The target was a DUF1987 domain-containing protein from a Bacteroidota bacterium.

Target sequence: MENLIIASTLKSPGVNFNTNGDLLISGKSIPEDSNNYYKPLFVWLEEFRKTSPPAVNLTLKLEYMNTSSVRIILKFLQNLVAMSKENVKLKITWVYDFDDDDICEQGEIIQESIKYPIEMVEHRA

Starting nanobody, numbered sequentially along the chain: EVQLVESGGGLVQAGGSLRLSCVASGITISNYHMAWYRQPPGNERDWVATIGKVRTSYADSVKGRFTVSRDNAKNTLYLQMNSLEPEDTATYYCWDNLREIWGQGTLVTVSS

Co-folded model of the target and the binder:
Amino acid sequence: MENLIIASTLKSPGVNFNTNGDLLISGKSIPEDSNNYYKPLFVWLEEFRKTSPPAVNLTLKLEYMNTSSVRIILKFLQNLVAMSKENVKLKITWVYDFDDDDICEQGEIIQESIKYPIEMVEHRA
Amino acid sequence: EVQLVESGGGLVQAGGSLRLSCVASGITISNYHMAWYRQPPGNERDWVATIGKVRTSYADSVKGRFTVSRDNAKNTLYLQMNSLEPEDTATYYCWDNLREIWGQGTLVTVSS
């Protein structure tokens, strides 16, 4: 299987999923059809899970998310948490700007929902 | 040296209460992204509660029974544990996410 690389746009995040287990989603997420945009990420993850990876490190660096994106990202993270119960070491990192309480709160809500530790990283200029 | 030191653990009967303390030394305790974790005997470390920047949150298994708080004047994070159950038996750890430091832990044993 190959890496998944999707360039960011004004309305959709960039994706860099490496077969070594380093995963990055970054930018703005306001796609018109969030299910369709995120489908390749779920397909990739299912194939990756079959390789029995020893570890997964996901970093989320999102500047903005619409409601449908939040719901789909939550589902994606729940799939990762399920993998962690199969002897996969999982680390989730949520990056937010120090003055963006909305993004910070979204990370805190998601952590509560998935019941799995998220490393909160505050970016300061 | 910078460290977090937990205390307040002990043996308590089911239905009882304990208050755990986590004292920071060498630093001022962080305002947010501080958490309590616990490790039951022979198991992995589980999340218990977090004081976040915007939200304070709890694991489902402890909601309504545990309360996390802090006292800046005493440089201390607290975990008030009420209505304790045998399943709460664990070593409890304080975590400062922003500074990436753990405490050494305090043992809580809840007998039936």

All structures and binding outcomes were predicted from modelled complexes rather than measured.

## Trial 1: Tyr32Ala

The binder's Tyr32, in CDR1, formed a hydrogen bond with target Glu122. The predicted affinity of the Tyr32Ala variant came out ahead of the starting design, and the mutation was kept. Alanine made no lasting contact, but binder Asn97 gained a hydrogen bond to the backbone of target Ile118, and binder Tyr37 left target Pro117. Removing the ring may have let the binder settle more favourably.

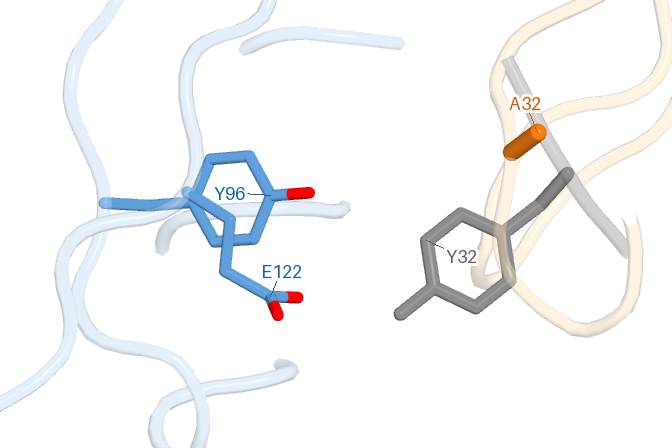
Tyr32Ala near target Tyr96 and Glu122, with the old side chain gray, the new one orange and target residues blue. Each close-up shows one of several predicted models, with close polar atoms joined by dashes; the text counts only contacts that most of the models share.

## Trial 2: Asn97Gln

In CDR3, Asn97 hydrogen-bonded to the backbone of target Ile118 and Met120. Per the model, Asn97Gln probably lowered affinity, and it was discarded. Glutamine lay against target Glu119 and Met120 but kept only the Met120 bond, while contacts shifted elsewhere. The longer amide seemed less suited to bridging these backbone groups.

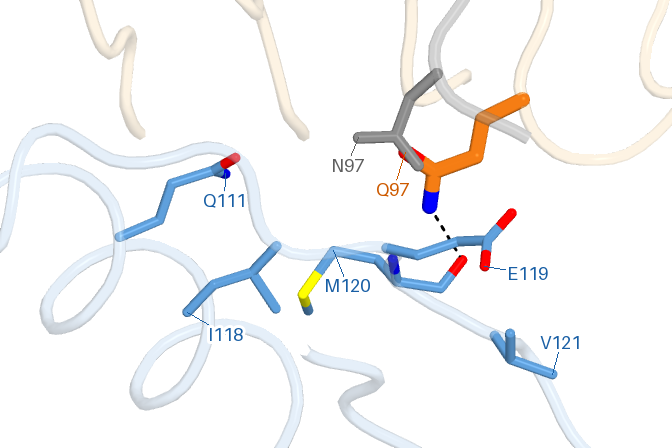
Asn97Gln beside target Ile118, Glu119 and Met120.

## Trial 3: Thr56Asn

Thr56, in CDR2, had no persistent contact with the target. The model indicated that Thr56Asn weakened the interface, so threonine stayed. Asparagine made no lasting contact either, leaving the loss unexplained.

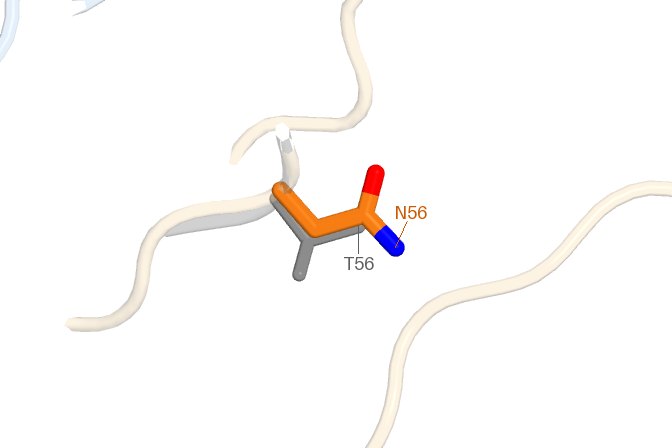
Thr56Asn, with no target residue close enough to be drawn.

## Trial 4: Val54Arg and Ser57His

Both CDR2 residues faced a target helix. Val54 rested on its Asp101, Cys104 and Glu105, with a backbone hydrogen bond to Glu108, and Ser57 lay against its Glu112. With Val54Arg and Ser57His, the complex was predicted to weaken greatly, and neither was retained. No reliable binding arrangement emerged. Either larger side chain might have crowded the helix, but their effects could not be separated.

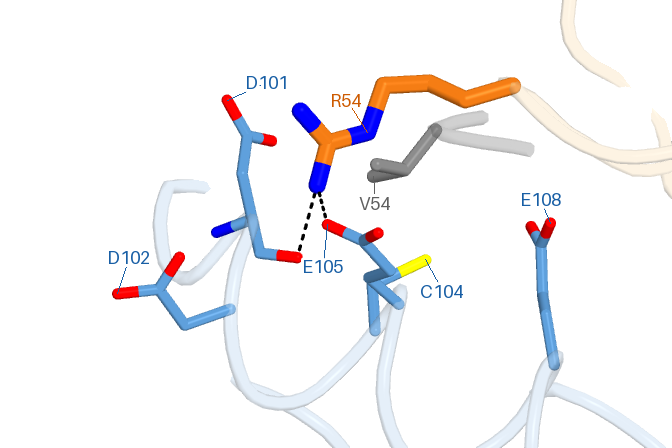
Val54Arg near target Asp101, Cys104, Glu105 and Glu108.

## Trial 5: Thr50Ala

Thr50, in CDR2, only grazed target Gln111. Predicted binding by the Thr50Ala variant trailed far behind the best design so far, and it was dropped. The model could not place this binder with confidence. So faint a contact did not explain the loss, although threonine may have supported the shape of CDR2.

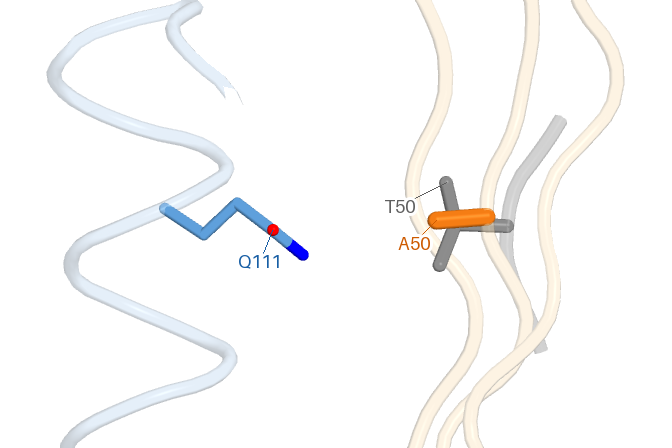
Thr50Ala near target Gln111.

## Trial 6: Val54Phe

Val54 sat against target Asp101, Cys104 and Glu105. Val54Phe enhanced predicted binding and was carried forward. Phenylalanine kept those contacts and the backbone bond to target Glu108, and now packed against Glu108 too. Binder Trp47 met target Lys115 and Tyr116, binder His33 switched its hydrogen bond from target Tyr96 to Glu108, and binder Lys53 left target Phe98 and Cys104. The ring probably covered more of the helix, where even acidic residues offer nonpolar carbons for packing.

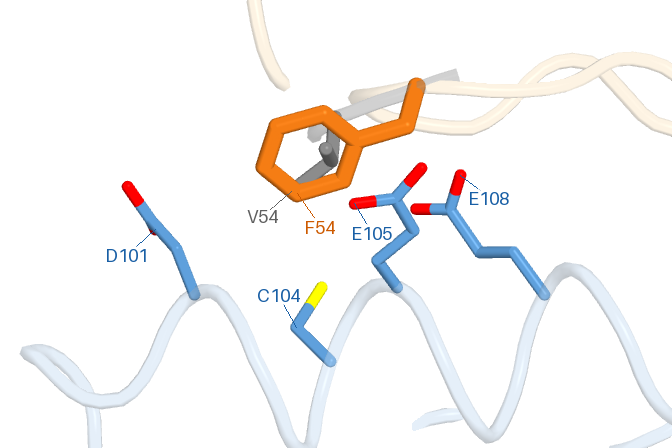
Val54Phe with target Asp101, Cys104, Glu105 and Glu108.

## Trial 7: His33Trp and Phe54Val

His33, in CDR1, hydrogen-bonded to target Glu108 and lay against both it and Met120, while Phe54 covered the target helix. The predicted affinity of the variant with His33Trp and Phe54Val came out far behind the best design so far, which was retained. The binder shifted, and its Trp47 lost target Lys115, Tyr116 and Pro117. Trp33 touched target Glu108, Gln111 and Glu112 without the hydrogen bond. Reverting to valine presumably surrendered the earlier gain, and the bulky indole may have added to the cost.

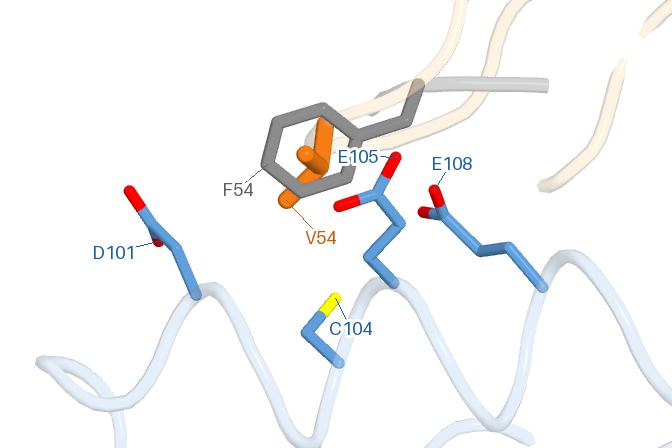
Phe54Val with target Asp101, Cys104, Glu105 and Glu108.

## Trial 8: His33Tyr

His33 lay between target Glu108, its hydrogen-bond partner, and Met120. Per the model, His33Tyr probably left affinity about the same, and histidine stayed. Tyrosine preserved the packing but bonded instead to target Gln111 and the Ile118 backbone, and binder Thr50 and Ser57 also gained bonds to Gln111. Since polar groups give up water to form such bonds, the exchange may have brought little net benefit.

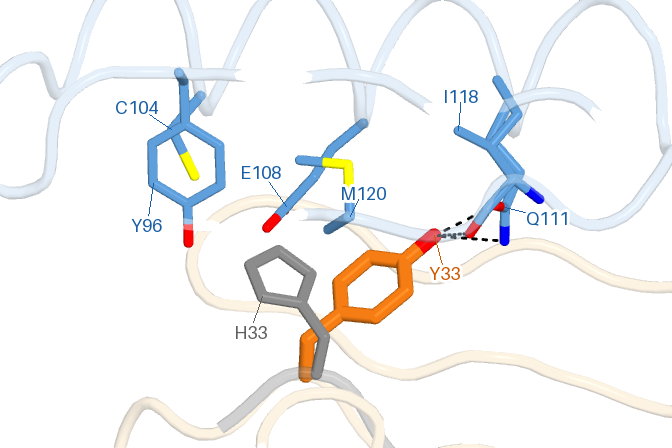
His33Tyr among target Glu108, Gln111, Ile118 and Met120.

## Trial 9: Arg55Gly

Arg55, in CDR2, formed salt bridges with target Glu105 and Glu112 and lay across Glu108 and Ile109. The model indicated that Arg55Gly weakened the interface, and arginine was kept. Only the backbone bond to target Glu108 survived. Binder Lys63 paired with target Glu112, but binder Asp60 lost its salt bridge to target Lys115. Removing a long cation from this acidic surface was the likely cost.

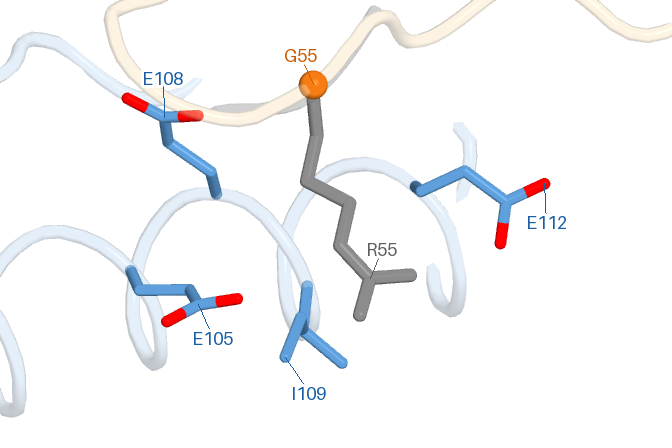
Arg55Gly facing target Glu105, Glu108, Ile109 and Glu112.

## Trial 10: Ser57Thr

Ser57 nestled against target Gln111 and Glu112. Owing to Ser57Thr, the modelled complex weakened sharply, and the mutation was set aside. Threonine touched the same residues, while binder Asp60 no longer packed against target Lys115. These contacts hardly accounted for the loss, though the site may have had little room for a branched side chain.

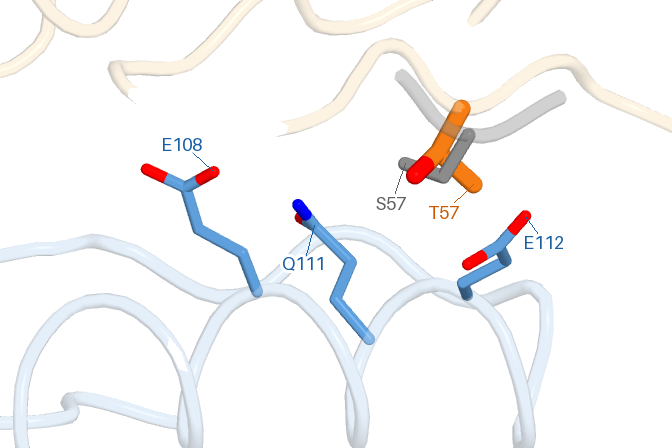
Ser57Thr beside target Glu108, Gln111 and Glu112.

## Trial 11: Tyr58Phe

Tyr58, in CDR2, made only marginal contact with target Lys115. Predicted binding by the Tyr58Phe variant resembled that of the best design so far, so tyrosine remained. Phenylalanine was equally peripheral, suggesting that the hydroxyl contributed little.

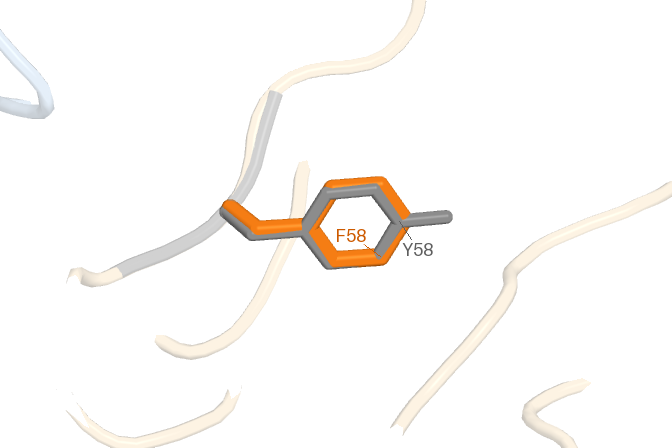
Tyr58Phe, with no target residue close enough to be drawn.

## Trial 12: Lys53His and Tyr58Asp

Lys53, in CDR2, made a salt bridge with target Asp101 and a backbone bond to Glu108, while Tyr58 brushed target Lys115. Together, Lys53His and Tyr58Asp diminished predicted binding and were not adopted. Histidine packed against target Tyr96 and Cys104 but lost the salt bridge. Asp58 paired with target Lys115 as binder Asp60 let go of it. One ion pair thus seemed merely replaced and another forfeited, although neither mutation was isolated.

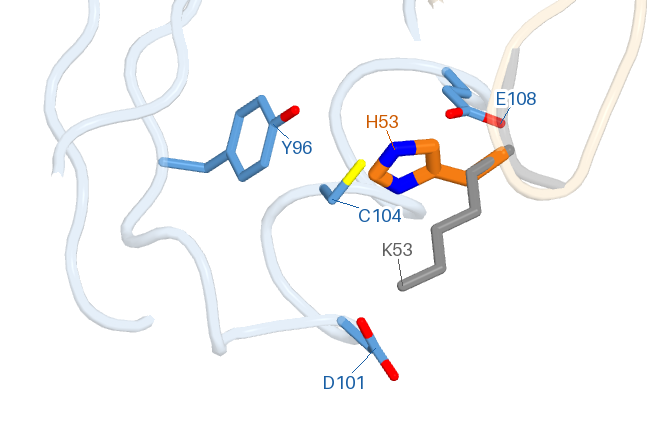
Lys53His near target Tyr96, Asp101, Cys104 and Glu108.

## Trial 13: Lys53Tyr

The charge of Lys53 was paired with target Asp101. The predicted affinity of the Lys53Tyr variant came out well behind the best design so far, and lysine was kept. Tyrosine rested on target Cys104 and Glu108 without that pairing, and binder Arg55 also lost its salt bridge to target Glu105. Aromatic packing apparently could not replace charge complementarity here.

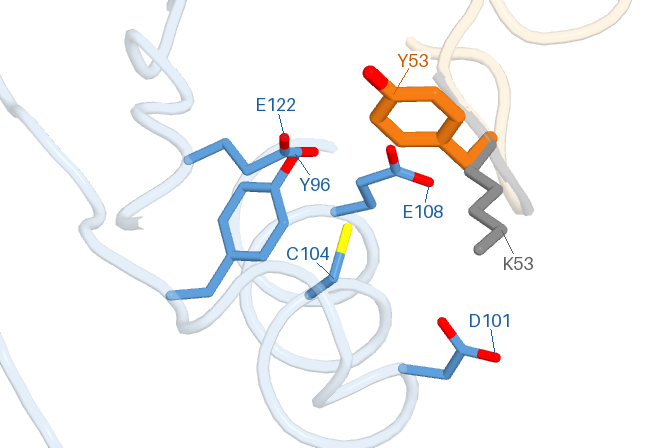
Lys53Tyr near target Asp101, Cys104 and Glu108.

## Trial 14: His33Tyr and Glu100Arg

His33 contacted target Glu108 and Met120, while Glu100, in CDR3, sat close to the like charge of target Glu119. Per the model, His33Tyr with Glu100Arg probably boosted affinity, and both were carried forward. Arginine lay against target Glu119 and formed a salt bridge with it, while the bonds to target Gln111 and Ile118 from trial 8 reappeared. Because His33Tyr alone had been neutral, the gain most likely came from turning repulsion into attraction at binder position 100.

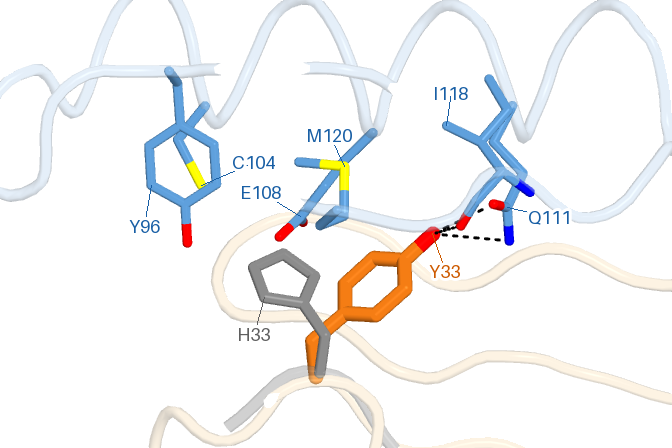
His33Tyr among target Glu108, Gln111, Ile118 and Met120.

## Trial 15: Arg55Ile

Arg55 bridged target Glu105 and Glu112 across Glu108 and Ile109. The model indicated that Arg55Ile severely weakened the interface, and it was discarded. Isoleucine packed against target Glu108, Ile109 and Glu112 but formed no salt bridge. Binder Ser57 gained bonds to target Glu112, while binder Asp60 lost its ion pair with target Lys115. As with glycine, the missing charge was the probable cause, and hydrophobic bulk did not compensate.

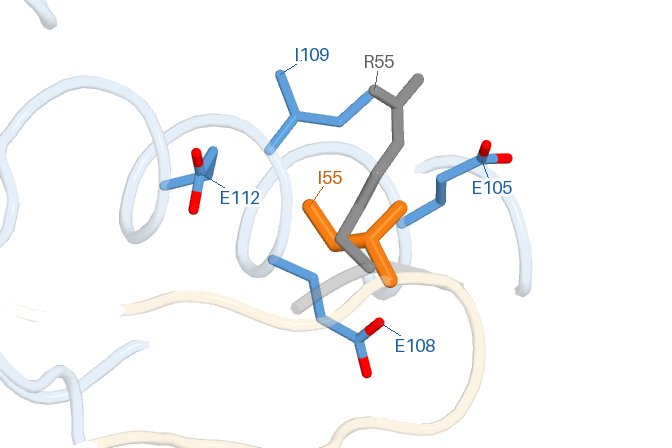
Arg55Ile facing target Glu105, Glu108, Ile109 and Glu112.

## Trial 16: Lys53His and Ser57Thr

Lys53 paired with target Asp101, and Ser57 touched target Gln111 and Glu112, hydrogen-bonding to the former. Owing to Lys53His and Ser57Thr, the modelled complex weakened markedly, and neither was kept. Histidine met target Cys104 but lost the salt bridge. Threonine kept its bond to target Gln111 without packing against it, and binder Thr50 lost its own bond there. Ser57Thr alone had been costly earlier, so the share due to histidine was uncertain.

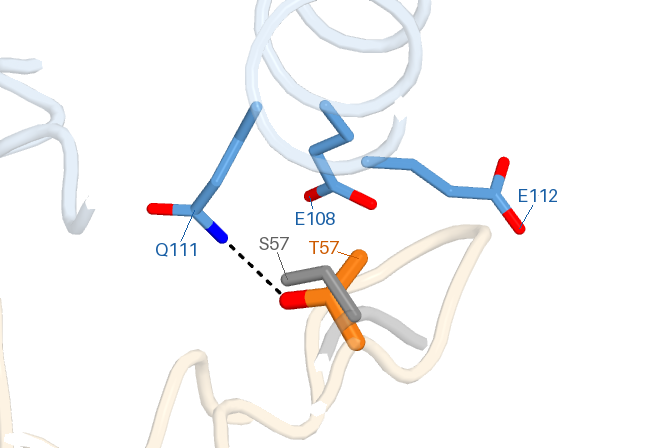
Ser57Thr beside target Glu108, Gln111 and Glu112.

## Trial 17: Lys53Arg and Thr56Asn

Lys53 held its salt bridge to target Asp101, and Thr56 now skimmed target Glu112. Predicted binding with Lys53Arg and Thr56Asn resembled that of the best design so far, which stood unchanged. Arginine kept the salt bridge and the backbone bond to target Glu108, and asparagine remained peripheral. Either long cation appeared able to serve at binder position 53.

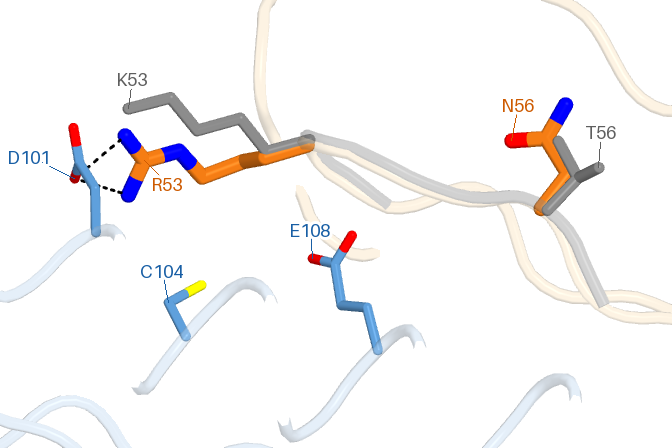
Lys53Arg and Thr56Asn, with target Asp101, Cys104 and Glu108.

## Trial 18: Gly52Gln and Lys53Met

Gly52, in CDR2, lay just within reach of target Glu108, and Lys53 paired with target Asp101. Gly52Gln and Lys53Met greatly diminished predicted binding and were dropped. No dependable arrangement of the complex was found. Methionine removed the charge, and glutamine may have crowded the helix or strained the loop, but neither could be singled out.

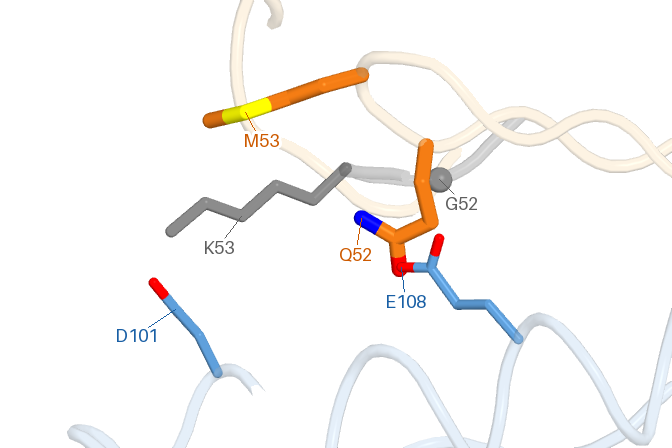
Gly52Gln and Lys53Met laid onto the earlier design's pose, near target Asp101 and Glu108.

## Trial 19: Thr56Asn

Thr56 made only glancing contact with target Glu112. The predicted affinity of the Thr56Asn variant came out behind the best design so far, and threonine stayed. Asparagine was just as marginal, and binder Asn97 no longer packed against target Met120, which offered little explanation. The result matched trial 3 and hinted that Lys53Arg had offset a penalty in trial 17.

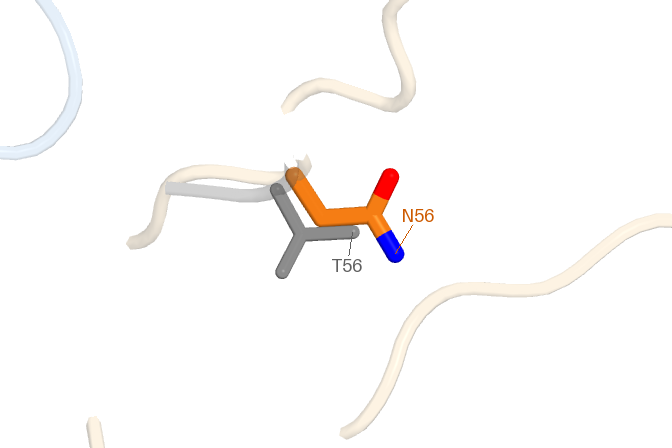
Thr56Asn, with no target residue close enough to be drawn.

## The resulting design

The best design overall came from trial 14 and carried Tyr32Ala, His33Tyr, Val54Phe and Glu100Arg. Its predicted binding was far better than that of the starting design, and its interface was modelled with confidence.

Final sequence: EVQLVESGGGLVQAGGSLRLSCVASGITISNAYMAWYRQPPGNERDWVATIGKFRTSYADSVKGRFTVSRDNAKNTLYLQMNSLEPEDTATYYCWDNLRRIWGQGTLVTVSS

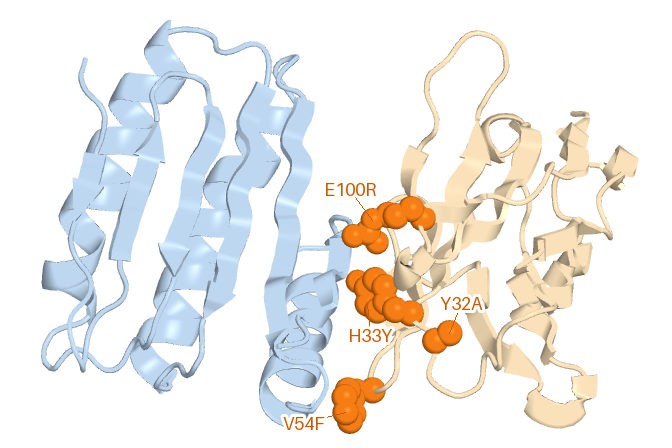
The final complex, with the target pale blue, the binder pale orange and side chains that differ from the start as orange spheres.

On the target's acidic helix, the predictions favoured long cations flanking an aromatic ring: binder Lys53, or arginine there, against target Asp101, Phe54 over target Cys104 and its neighbours, and Arg55 between target Glu105 and Glu112. Around target Gln111, they favoured the small hydroxyl side chains of binder Thr50 and Ser57, with tyrosine or histidine at position 33. Along the target's strand, they favoured binder Asn97 bonding to the Met120 backbone and Arg100 opposite Glu119. Framework Trp47 and Asp60 engaged the target loop around Lys115, although neither was varied.

Binder position 32 did better with alanine than tyrosine, and position 58 tolerated phenylalanine. The predictions argued against removing the charge at binder positions 53 or 55, placing an acid opposite target Glu119, enlarging Ser57 or lengthening Asn97. Larger residues at 52 and tryptophan at 33 were suspect, though tested only alongside other mutations. The predictions also favoured keeping Thr50 and Thr56, which mattered even when they scarcely touched the target.